# Designing a minibinder for a bacterial thioesterase domain-containing protein

Target sequence: MTDGFAMPVRVYIEDTDAGGIVYYVNYLKFMERARSEWLRELGLNQQTLLDEGTQLVVYRIACRYAKPARLDDALTVTATMANQGRCRMTFEQQVWRDKELLCSATVEIACLSADTLRPKAWPASLDLSVSAH

Starting binder: DDDLNVMYIEMEIFVDGKEITIVVIIEDKDGKVTVPVYFYDEDGNEIDKSDAKVKVKVEVDFLGIPVTVEIEL

The predicted pose of the binder on its target:
């Protein structure tokens, strides 16, 4: 199951070091925005999930930085939900400049009760296994 | 809670044409947050942070706690 999402990101000077290269931490921020916008395409956002007692947390990130992004680059940041378990979800994410892959990542997310911070099953609004098959 | 008291961040980057792997482990033990950072060369051998010449900065939200760990060349 793949619901690809992509969003444009322009690299601004505040994203870069003195040499005009994007700080590694900012790739993580770009990818977080893409996951947040993926939620919005489902009609959700972090606040509505919190109001319903659900908090999503990242607990594992593996990134490969193949090539640098530079000041003024126009990037495409993707988010694909590759797998969903009972209380966990995996995103495969990429950062592209045109047709050039700059960064790839696997991001693992846990579904928690906002009150107890213990893992729980996905709310129906995010249980894609029910709607997919 | 106890089940999610550790977060792992693994980054493969290139420094001067060589691949370096950086592993950041964010741990909450008894209310104390620690962030050990490990560096490995292309062959998987651990190297000292002074030899990596990289500051690690990662801004994440871990269980409602903002954590910053820098990675800079």
């Amino acid at each position: 199951m793949t619901d690809g999402f992509a969003m444009p990101v322009r690299v601004y000077i505040e994203d870069t070091d003195a040499g005009g290269i994007v700080y590694y931490v900012n790739y993580l921020k770009f990818m977080e925005r893409a996951r947040s916008e993926w939620l919005r395409e489902l009609g959700l956002n972090q606040q509505t999930l919190l109001d319903e007692g659900t908090q999503l947390v990242v607990y594992r990130i593996a990134c490969r930085y193949a090539k640098p992004a530079r000041l003024d680059d126009a990037l495409t940041v993707t988010a694909t939900m590759a797998n969903q378990g009972r209380c966990r979800m995996t995103f495969e994410q990429q950062v592209w400049r045109d047709k050039e892959l700059l960064c790839s990542a696997t991001v693992e997310i846990a579904c928690l009760s906002a009150d107890t911070l213990r893992p729980k099953a996905w709310p129906a609004s995010l249980d894609l296994s029910v709607s997919a098959h | 809670d106890d089940d999610l008291n550790v977060m792992y961040i693994e980054m493969e980057i290139f420094v001067d044409g060589k691949e370096i792997t950086i592993v950041v482990i964010i741990e909450d033990k008894d209310g104390k947050v620690t962030v050990p950072v490990y560096f490995y060369d292309e062959d998987g051998n651990e190297i000292d942070k002074s030899d990596a010449k990289v500051k690690v900065k990662v801004e994440v939200d871990f269980l409602g706690i903002p954590v910053t760990v820098e990675i800079e060349l």

All structures and binding effects here come from computed models of the complex, not from measurement.

## The first strand and its neighbours

Problem: The starting design is the current lead. Binder M7 packs against target V58, Y59 and I61, and L73 against target Y24. Binder E12 makes backbone hydrogen bonds with target C63 and Y65 and a salt bridge with R64. How is predicted binding affected by M7→Q/E12→R/L73→F?

Solution: Very negatively, and the lead stays. The mutant has no reliable modelled position on the target. Arginine facing target R64 may be repelled, though the other substitutions could also contribute.

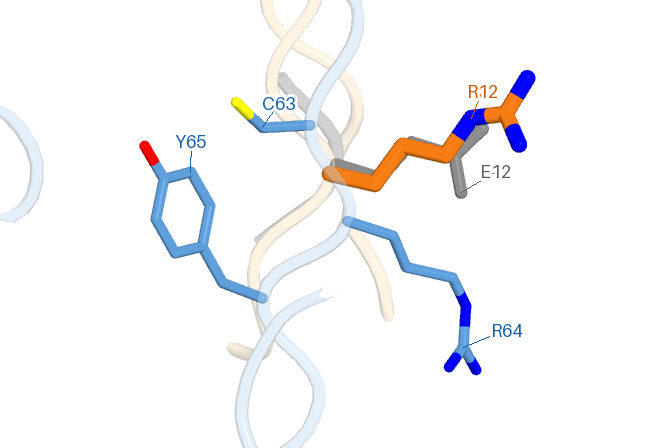
E12→R beside target C63, R64 and Y65, with the old side chain gray, the new one orange and target residues blue. In every panel, a dashed line is a polar contact in that particular model; the text goes by what most predictions agree on, which may be fewer bonds.

Problem: Binder E10 pairs its backbone with target I61 and C63 and rests against A62. Binder E12 bridges to target R64, and L63 grazes target L112 and L117. Does E10→L/E12→S/L63→N loosen the predicted hold?

Solution: Yes, greatly, so it is discarded. No dependable binding arrangement emerges. Removing both glutamates near target R60 and R64 may sacrifice too much electrostatic attraction.

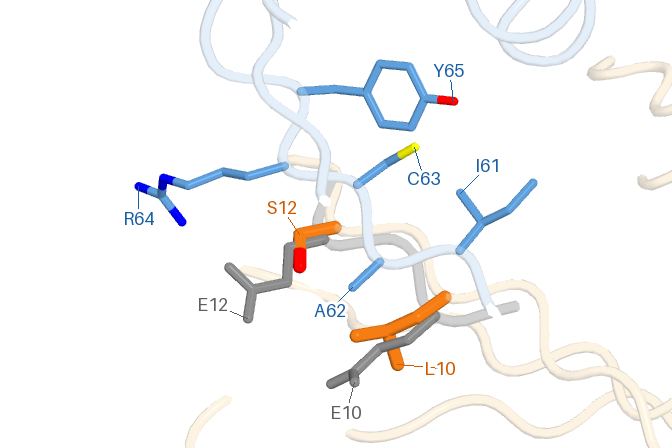
E10→L/E12→S, laid onto the earlier design's pose, with target I61 through Y65.

Problem: Binder Y8 pairs its backbone with target Y59 and I61 and leans on R60. Binder V6 and I9 only brush target Y59 and I61, respectively. What is the expected outcome of V6→F/Y8→R/I9→T?

Solution: Binding is likely much impaired relative to the lead, which stays. The model cannot place this mutant confidently. A positive charge beside target R60 is one plausible cause.

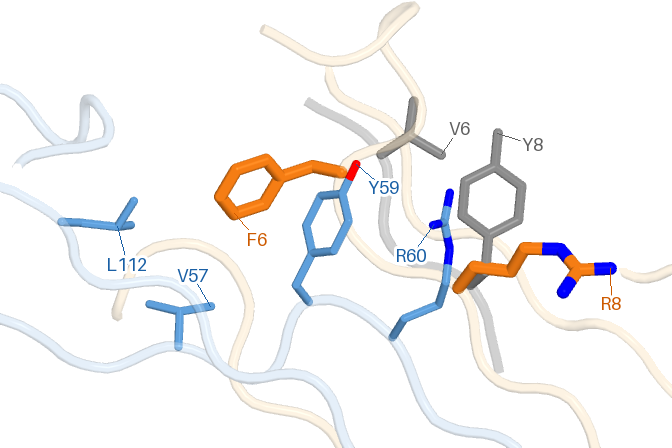
Y8→R and V6→F near target V57, Y59, R60 and L112.

Problem: Binder I9 grazes target I61, and I13 packs against target Y24 and Y65. Binder E59 touches target V25 and forms a salt bridge with K29. Does I9→V/I13→V/E59→K bring stronger predicted binding?

Solution: No, it weakens, and the lead stands. The mutant's placement is uncertain. Valine may reach the tyrosines less well, and lysine could repel target K29.

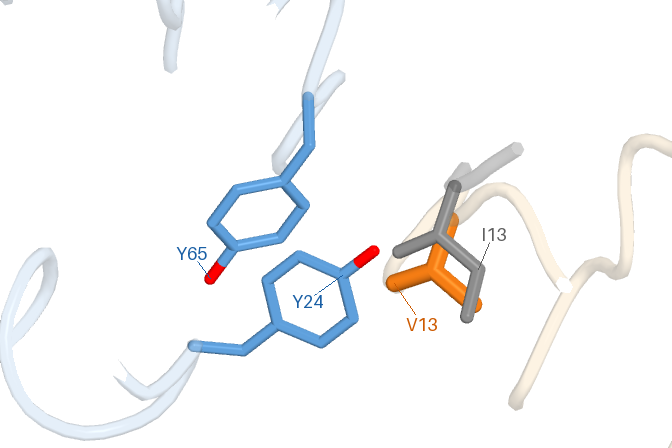
I13→V beside target Y24 and Y65.

Problem: Binder D1 lies at the fringe of target R118, while E10 and E12 pair with the target strand from I61 to Y65. How does D1→N/E10→W/E12→V affect predicted binding?

Solution: Negatively, so nothing is kept. There is no trustworthy model of the contacts, but losing three negative charges near target arginines could reduce attraction.

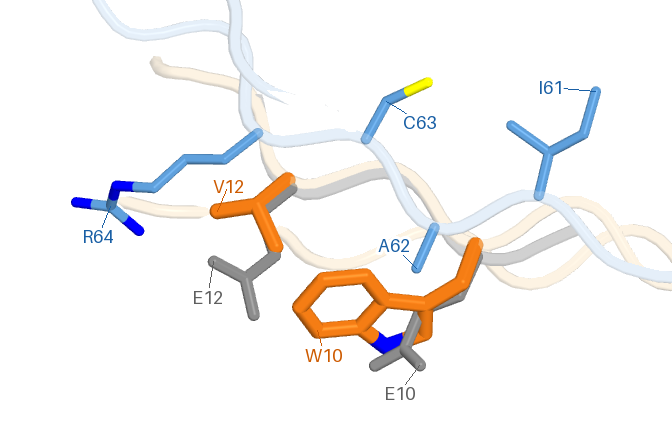
E10→W/E12→V with target I61, A62, C63 and R64.

## The paired strand and flanking loops

Problem: Binder V6 and G64 make glancing contact with target Y59 and Q55, respectively, and E12 has its salt bridge to target R64. Does V6→Q/E12→Q/G64→V reduce the predicted hold?

Solution: No, the hold becomes firmer, and this mutant becomes the current lead. Binder Q12 keeps the backbone bonds and still packs against target R64, so the salt bridge appears dispensable. Binder Q6 and V64 remain peripheral, while E59 and L73 lose packing against target K29 and Y24. These contacts do not explain the gain.

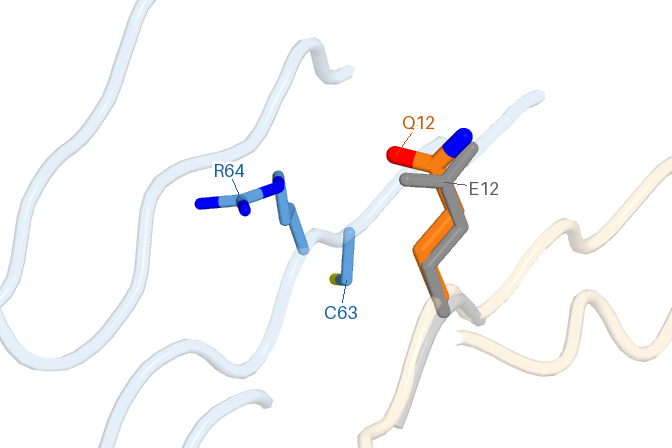
E12→Q beside target C63 and R64.

Problem: Binder Y8 and E10 pair with the target strand and rest against its R60 and A62, respectively. Binder E59 packs against target V25. What binding is expected from Y8→F/E10→L/E59→A?

Solution: It is likely impaired, and the lead stays. Binder F8 and L10 keep the old contacts, but A59 loses touch with the target. Binder I71 gains target Y24, while M7 loses target I61. Shedding two acidic groups near a basic surface may be the cost.

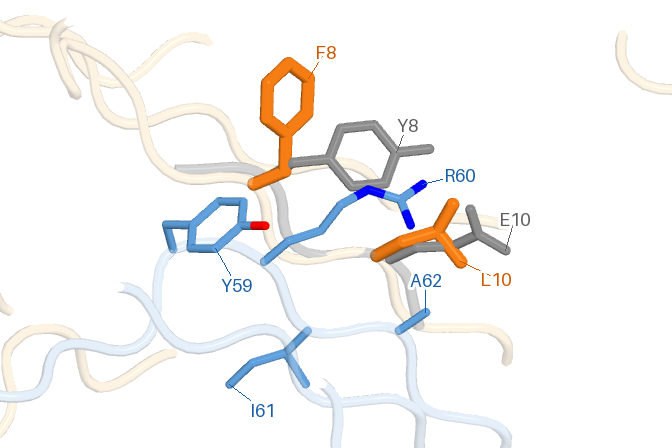
E10→L and Y8→F along target Y59, R60, I61 and A62.

Problem: Binder L4 sits against target Y59, A110 and L112. Binder Y8 pairs with the target strand and leans on its R60, and S50 has no lasting contact. Does L4→F/Y8→I/S50→V strengthen predicted binding?

Solution: Yes, and all three substitutions enter the current lead. Binder F4 also reaches target R88 and P119, suggesting that the ring fills this largely nonpolar site better. Binder I8 gives up R60 packing but keeps its backbone bonds, and isoleucine suits a strand. V50 stays clear of the target.

Elsewhere, binder I9 and M11 gain packing on target I61 and C63, and K53 a backbone bond to target V22. Some contacts go, including binder D3's salt bridge to target R118. No single substitution can be credited.

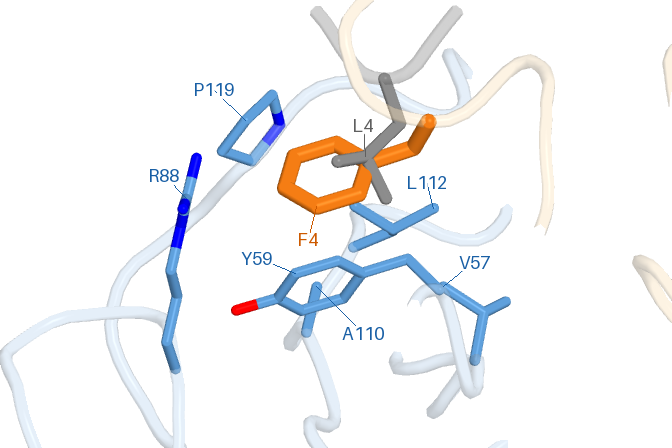
L4→F among target V57, Y59, R88, A110, L112 and P119.

Problem: Binder I8 and E10 pair with the target backbone, and E10 now forms a salt bridge with target R60. Binder L63 packs against target V57. How is predicted binding affected by I8→W/E10→Y/L63→S?

Solution: Very negatively, so the lead stays. The backbone bonds survive and Y10 touches target A62, but the salt bridge and V57 contact vanish. The binder shifts, with its M11 and I71 meeting target Y24 and its I9 leaving target I61. Two bulky rings may seat poorly along this strand.

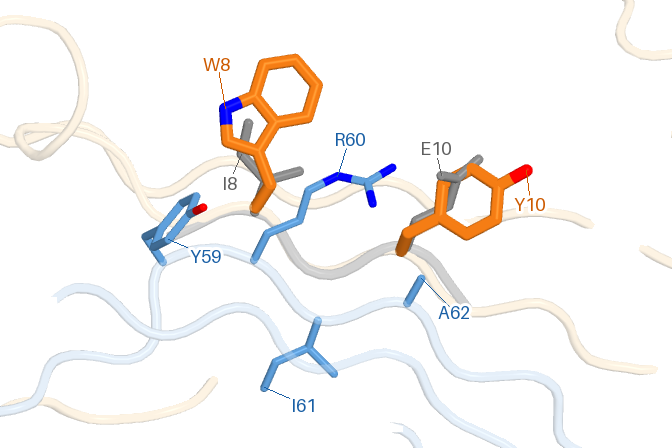
E10→Y and I8→W along target Y59, R60, I61 and A62.

## Around target Y24 and the strand edge

Problem: Binder Q6 brushes target Y59, I13 packs against target Y24 and Y65, and D48 has no stable contact. Does Q6→V/I13→M/D48→P loosen the predicted hold?

Solution: Yes, and the mutant is set aside. The new residues have the same partners as the old. Binder Q12 gains a hydrogen bond to target R64, but I9, M11 and F14 lose packing on target I61, C63 and R64. Proline might distort its loop, though the cause is unclear.

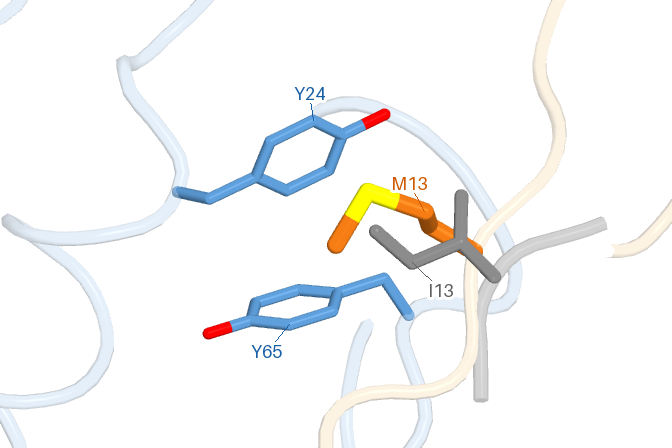
I13→M beside target Y24 and Y65.

Problem: Binder I8 makes backbone bonds with target Y59 and I61, and K53 makes one with target V22. Binder V64 grazes target Q55. What is the expected outcome of I8→K/K53→P/V64→G?

Solution: Binding is likely far weaker, and the lead stands. Binder K8 puts a like charge near target R60, and G64 remains peripheral. P53 loses the V22 bond, perhaps because proline restricts the backbone and has no amide hydrogen. Binder V54 also leaves target Y24, and K55 loses its salt bridge to target D17.

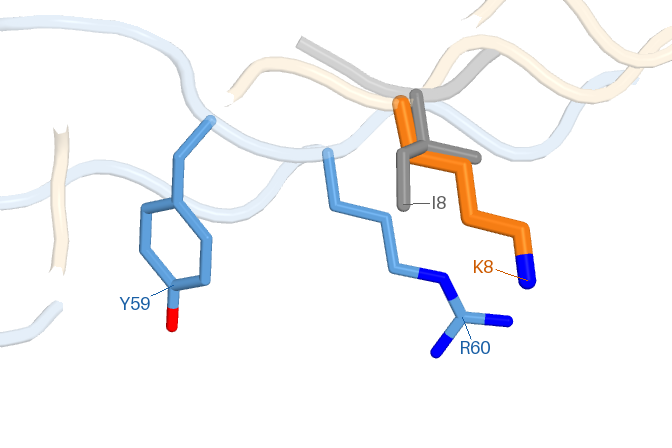
I8→K beside target Y59 and R60.

Problem: Binder I13 lies against target Y24 and Y65, K53 bonds to the backbone of target V22, and V64 skims target Q55. Does I13→M/K53→G/V64→G give stronger predicted binding?

Solution: Yes, and this becomes the current lead. All three positions keep their partners, and binder F14 loses target R64, so the contacts offer no clear explanation. Glycine at 53 may let the backbone settle against V22. However, the other two substitutions each appeared in a weaker mutant, which suggests a role for G53 without isolating it.

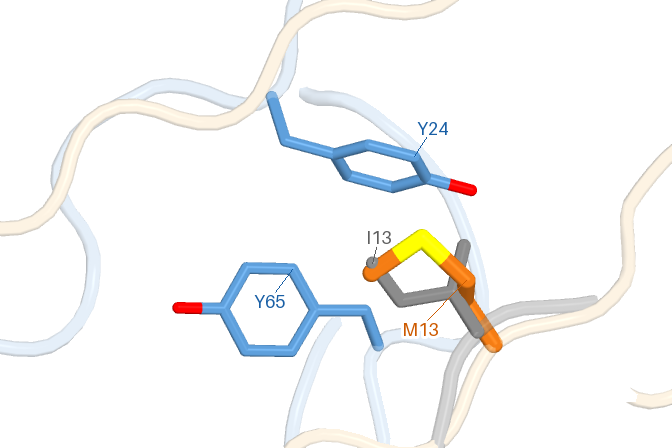
I13→M with target Y24 and Y65.

Problem: Binder I8 pairs with target Y59 and I61, M13 packs against target Y24 and Y65, and G53 bonds to target V22. How does I8→F/M13→P/G53→H affect predicted binding?

Solution: Very negatively, and none is kept. Binder F8 adds packing on target R60, but P13 loses target Y65 and H53 loses target V22. Binder I9, M11 and V54 also lose contacts. Proline probably disturbs the end of the paired strand.

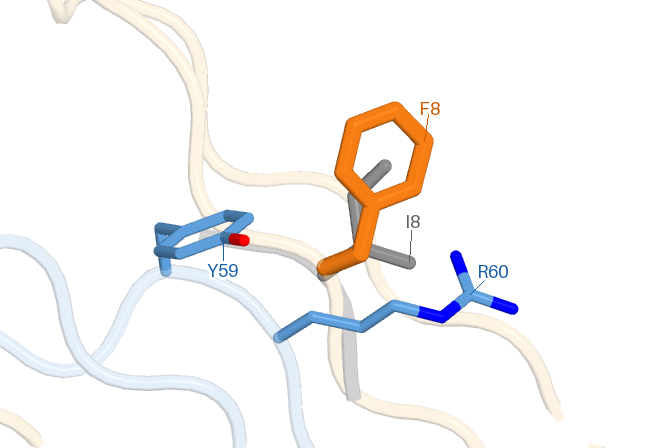
I8→F beside target Y59 and R60.

## The site by target L112 and the two binder strands

Problem: Binder F4 nestles among target Y59, R88, A110, L112 and P119, and V54 packs against target Y24. Binder K55 bridges to target D17, packs against I21 and Y23, and makes backbone bonds with V22 and Y24. Does F4→H/V54→W/K55→Y reduce the predicted hold?

Solution: Yes, sharply, so the lead stays. Binder H4 retains only target L112, perhaps being too polar for the site. W54 keeps target Y24, but Y55 merely skims target V22 and Y23. Binder G53 and E59 lose their bonds to target V22 and N26, suggesting that this second strand comes loose.

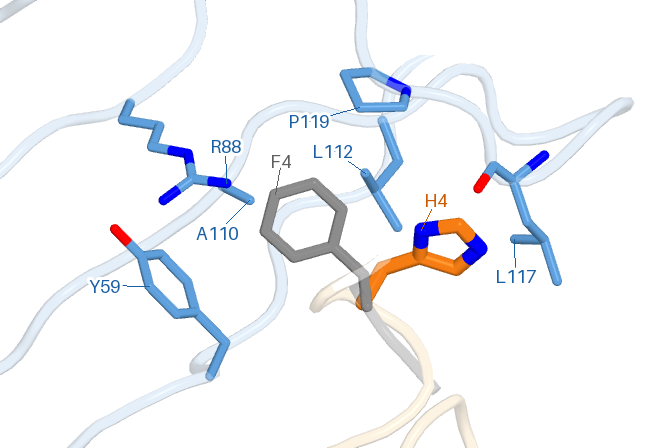
F4→H among target Y59, R88, A110, L112, L117 and P119.

Problem: Binder F4 occupies the site by target L112, V50 has no lasting contact, and G53 bonds to target V22. What binding is expected from F4→L/V50→K/G53→K?

Solution: It is likely impaired, and the lead is unchanged. Binder L4 no longer reaches target R88 and P119, which supports a preference for the larger ring. Neither lysine holds a contact, although K53 bonded to V22 in an earlier lead. Binder I9, M11 and V54 lose packing too.

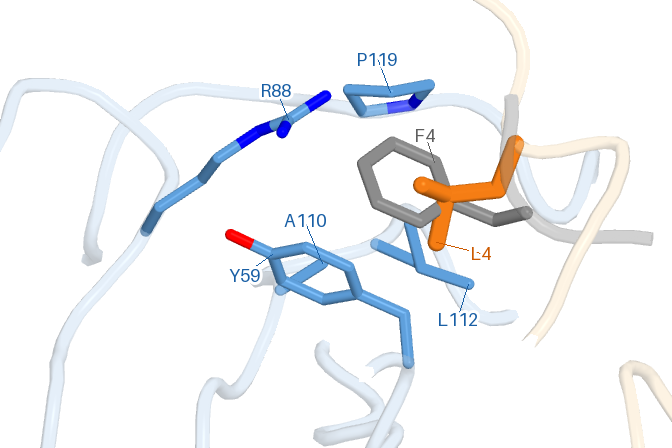
F4→L among target Y59, R88, A110, L112 and P119.

Problem: Binder F4 fills its site, M7 packs against target V58 and Y59, and E10 pairs with the target strand while bridging to its R60. Does F4→D/M7→I/E10→L strengthen predicted binding?

Solution: No, it weakens greatly, and the lead stays. No convincing complex is modelled. Aspartate is probably costly to bury among nonpolar groups, and leucine cannot form the salt bridge.

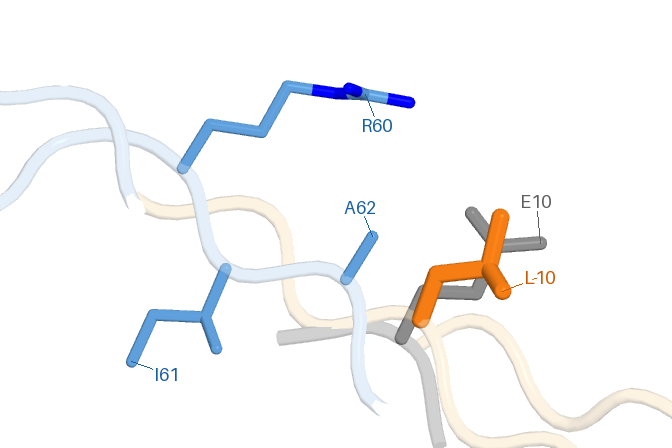
E10→L beside target R60, I61 and A62.

Problem: Binder M7 rests on target V58 and Y59, E10 bridges to target R60, and V56 packs against target Y24 and Y65. How is predicted binding affected by M7→F/E10→D/V56→A?

Solution: Very negatively, so it is discarded. Binder F7 adds target R60 and I61, and D10 keeps the salt bridge, but A56 loses both tyrosines. Binder I9, M11 and G53 also lose contacts. Lost nonpolar packing may outweigh the additions, though aspartate's poor fit to strands could matter too.

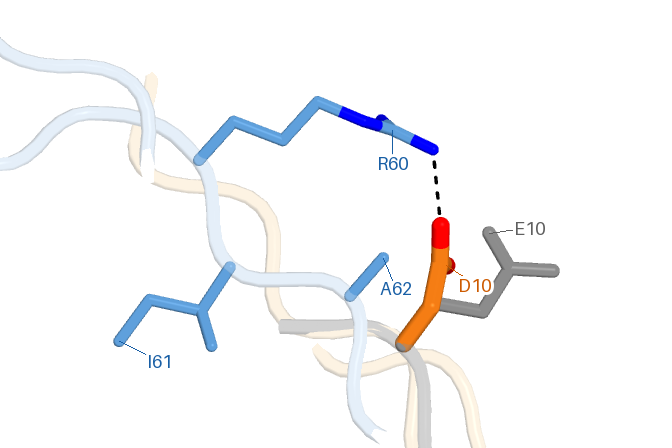
E10→D beside target R60, I61 and A62.

Problem: Binder I8 pairs with target Y59 and I61, V54 packs against target Y24, and V56 against both Y24 and Y65. Does I8→V/V54→A/V56→E loosen the predicted hold?

Solution: Yes, and the lead stands. Binder V8 keeps its backbone bonds, but A54 loses contact. E56 trades target Y65 for Y23 and hydrogen bonds to the backbone of target Y24 and V25. Binder G53 and K55 lose their links to target V22 and D17. The new polar bonds apparently cannot replace the valines' packing.

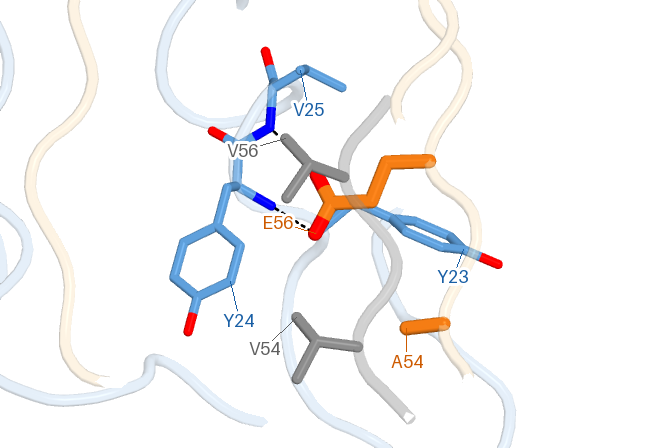
V56→E and V54→A near target Y23, Y24 and V25, with the old binder laid onto the new pose.

## The whole interface

The best design carries L4→F/V6→Q/Y8→I/E12→Q/I13→M/S50→V/K53→G, with position 64 back to glycine. It is predicted to bind far better than the start, with a confidently modelled interface.

Final binder: DDDFNQMIIEMQMFVDGKEITIVVIIEDKDGKVTVPVYFYDEDGNEIDKVDAGVKVKVEVDFLGIPVTVEIEL

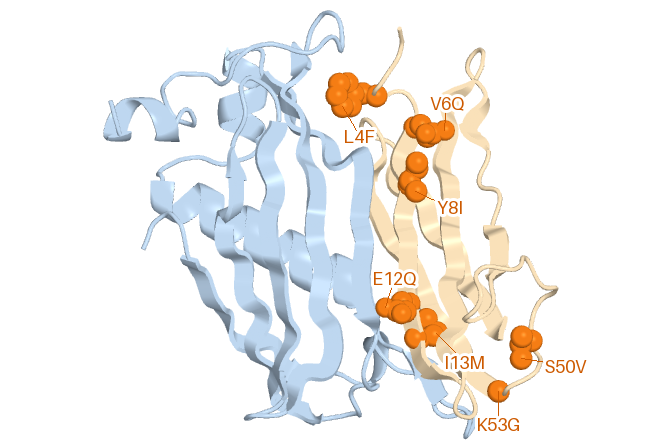
The final complex, with the target pale blue, the binder pale orange and side chains that differ from the start as orange spheres.

Substitutions always came in groups, so preferences at single positions are inferences. The predictions favor a binder that pairs two strands with the target: positions 8, 10 and 12 along target Y59 to Y65, and positions 53 and 55 along target V22 to Y24.

On the first strand, they favor isoleucine at 8, glutamate at 10 for target R60, and glutamine at 12 against target R64. Nonpolar side chains at 7, 9, 11 and 13 supply packing, and phenylalanine at 4 best fills the site by target L112. On the second, they favor glycine at 53, valines at 54 and 56 against the target tyrosines, lysine at 55 for target D17, and glutamate at 59 for target N26 and K29.

The predictions disfavor positive charges facing target R60, R64 or K29, polar residues at binder position 4, proline at 13 or 53, and trimming the valines at 54 and 56 to alanine.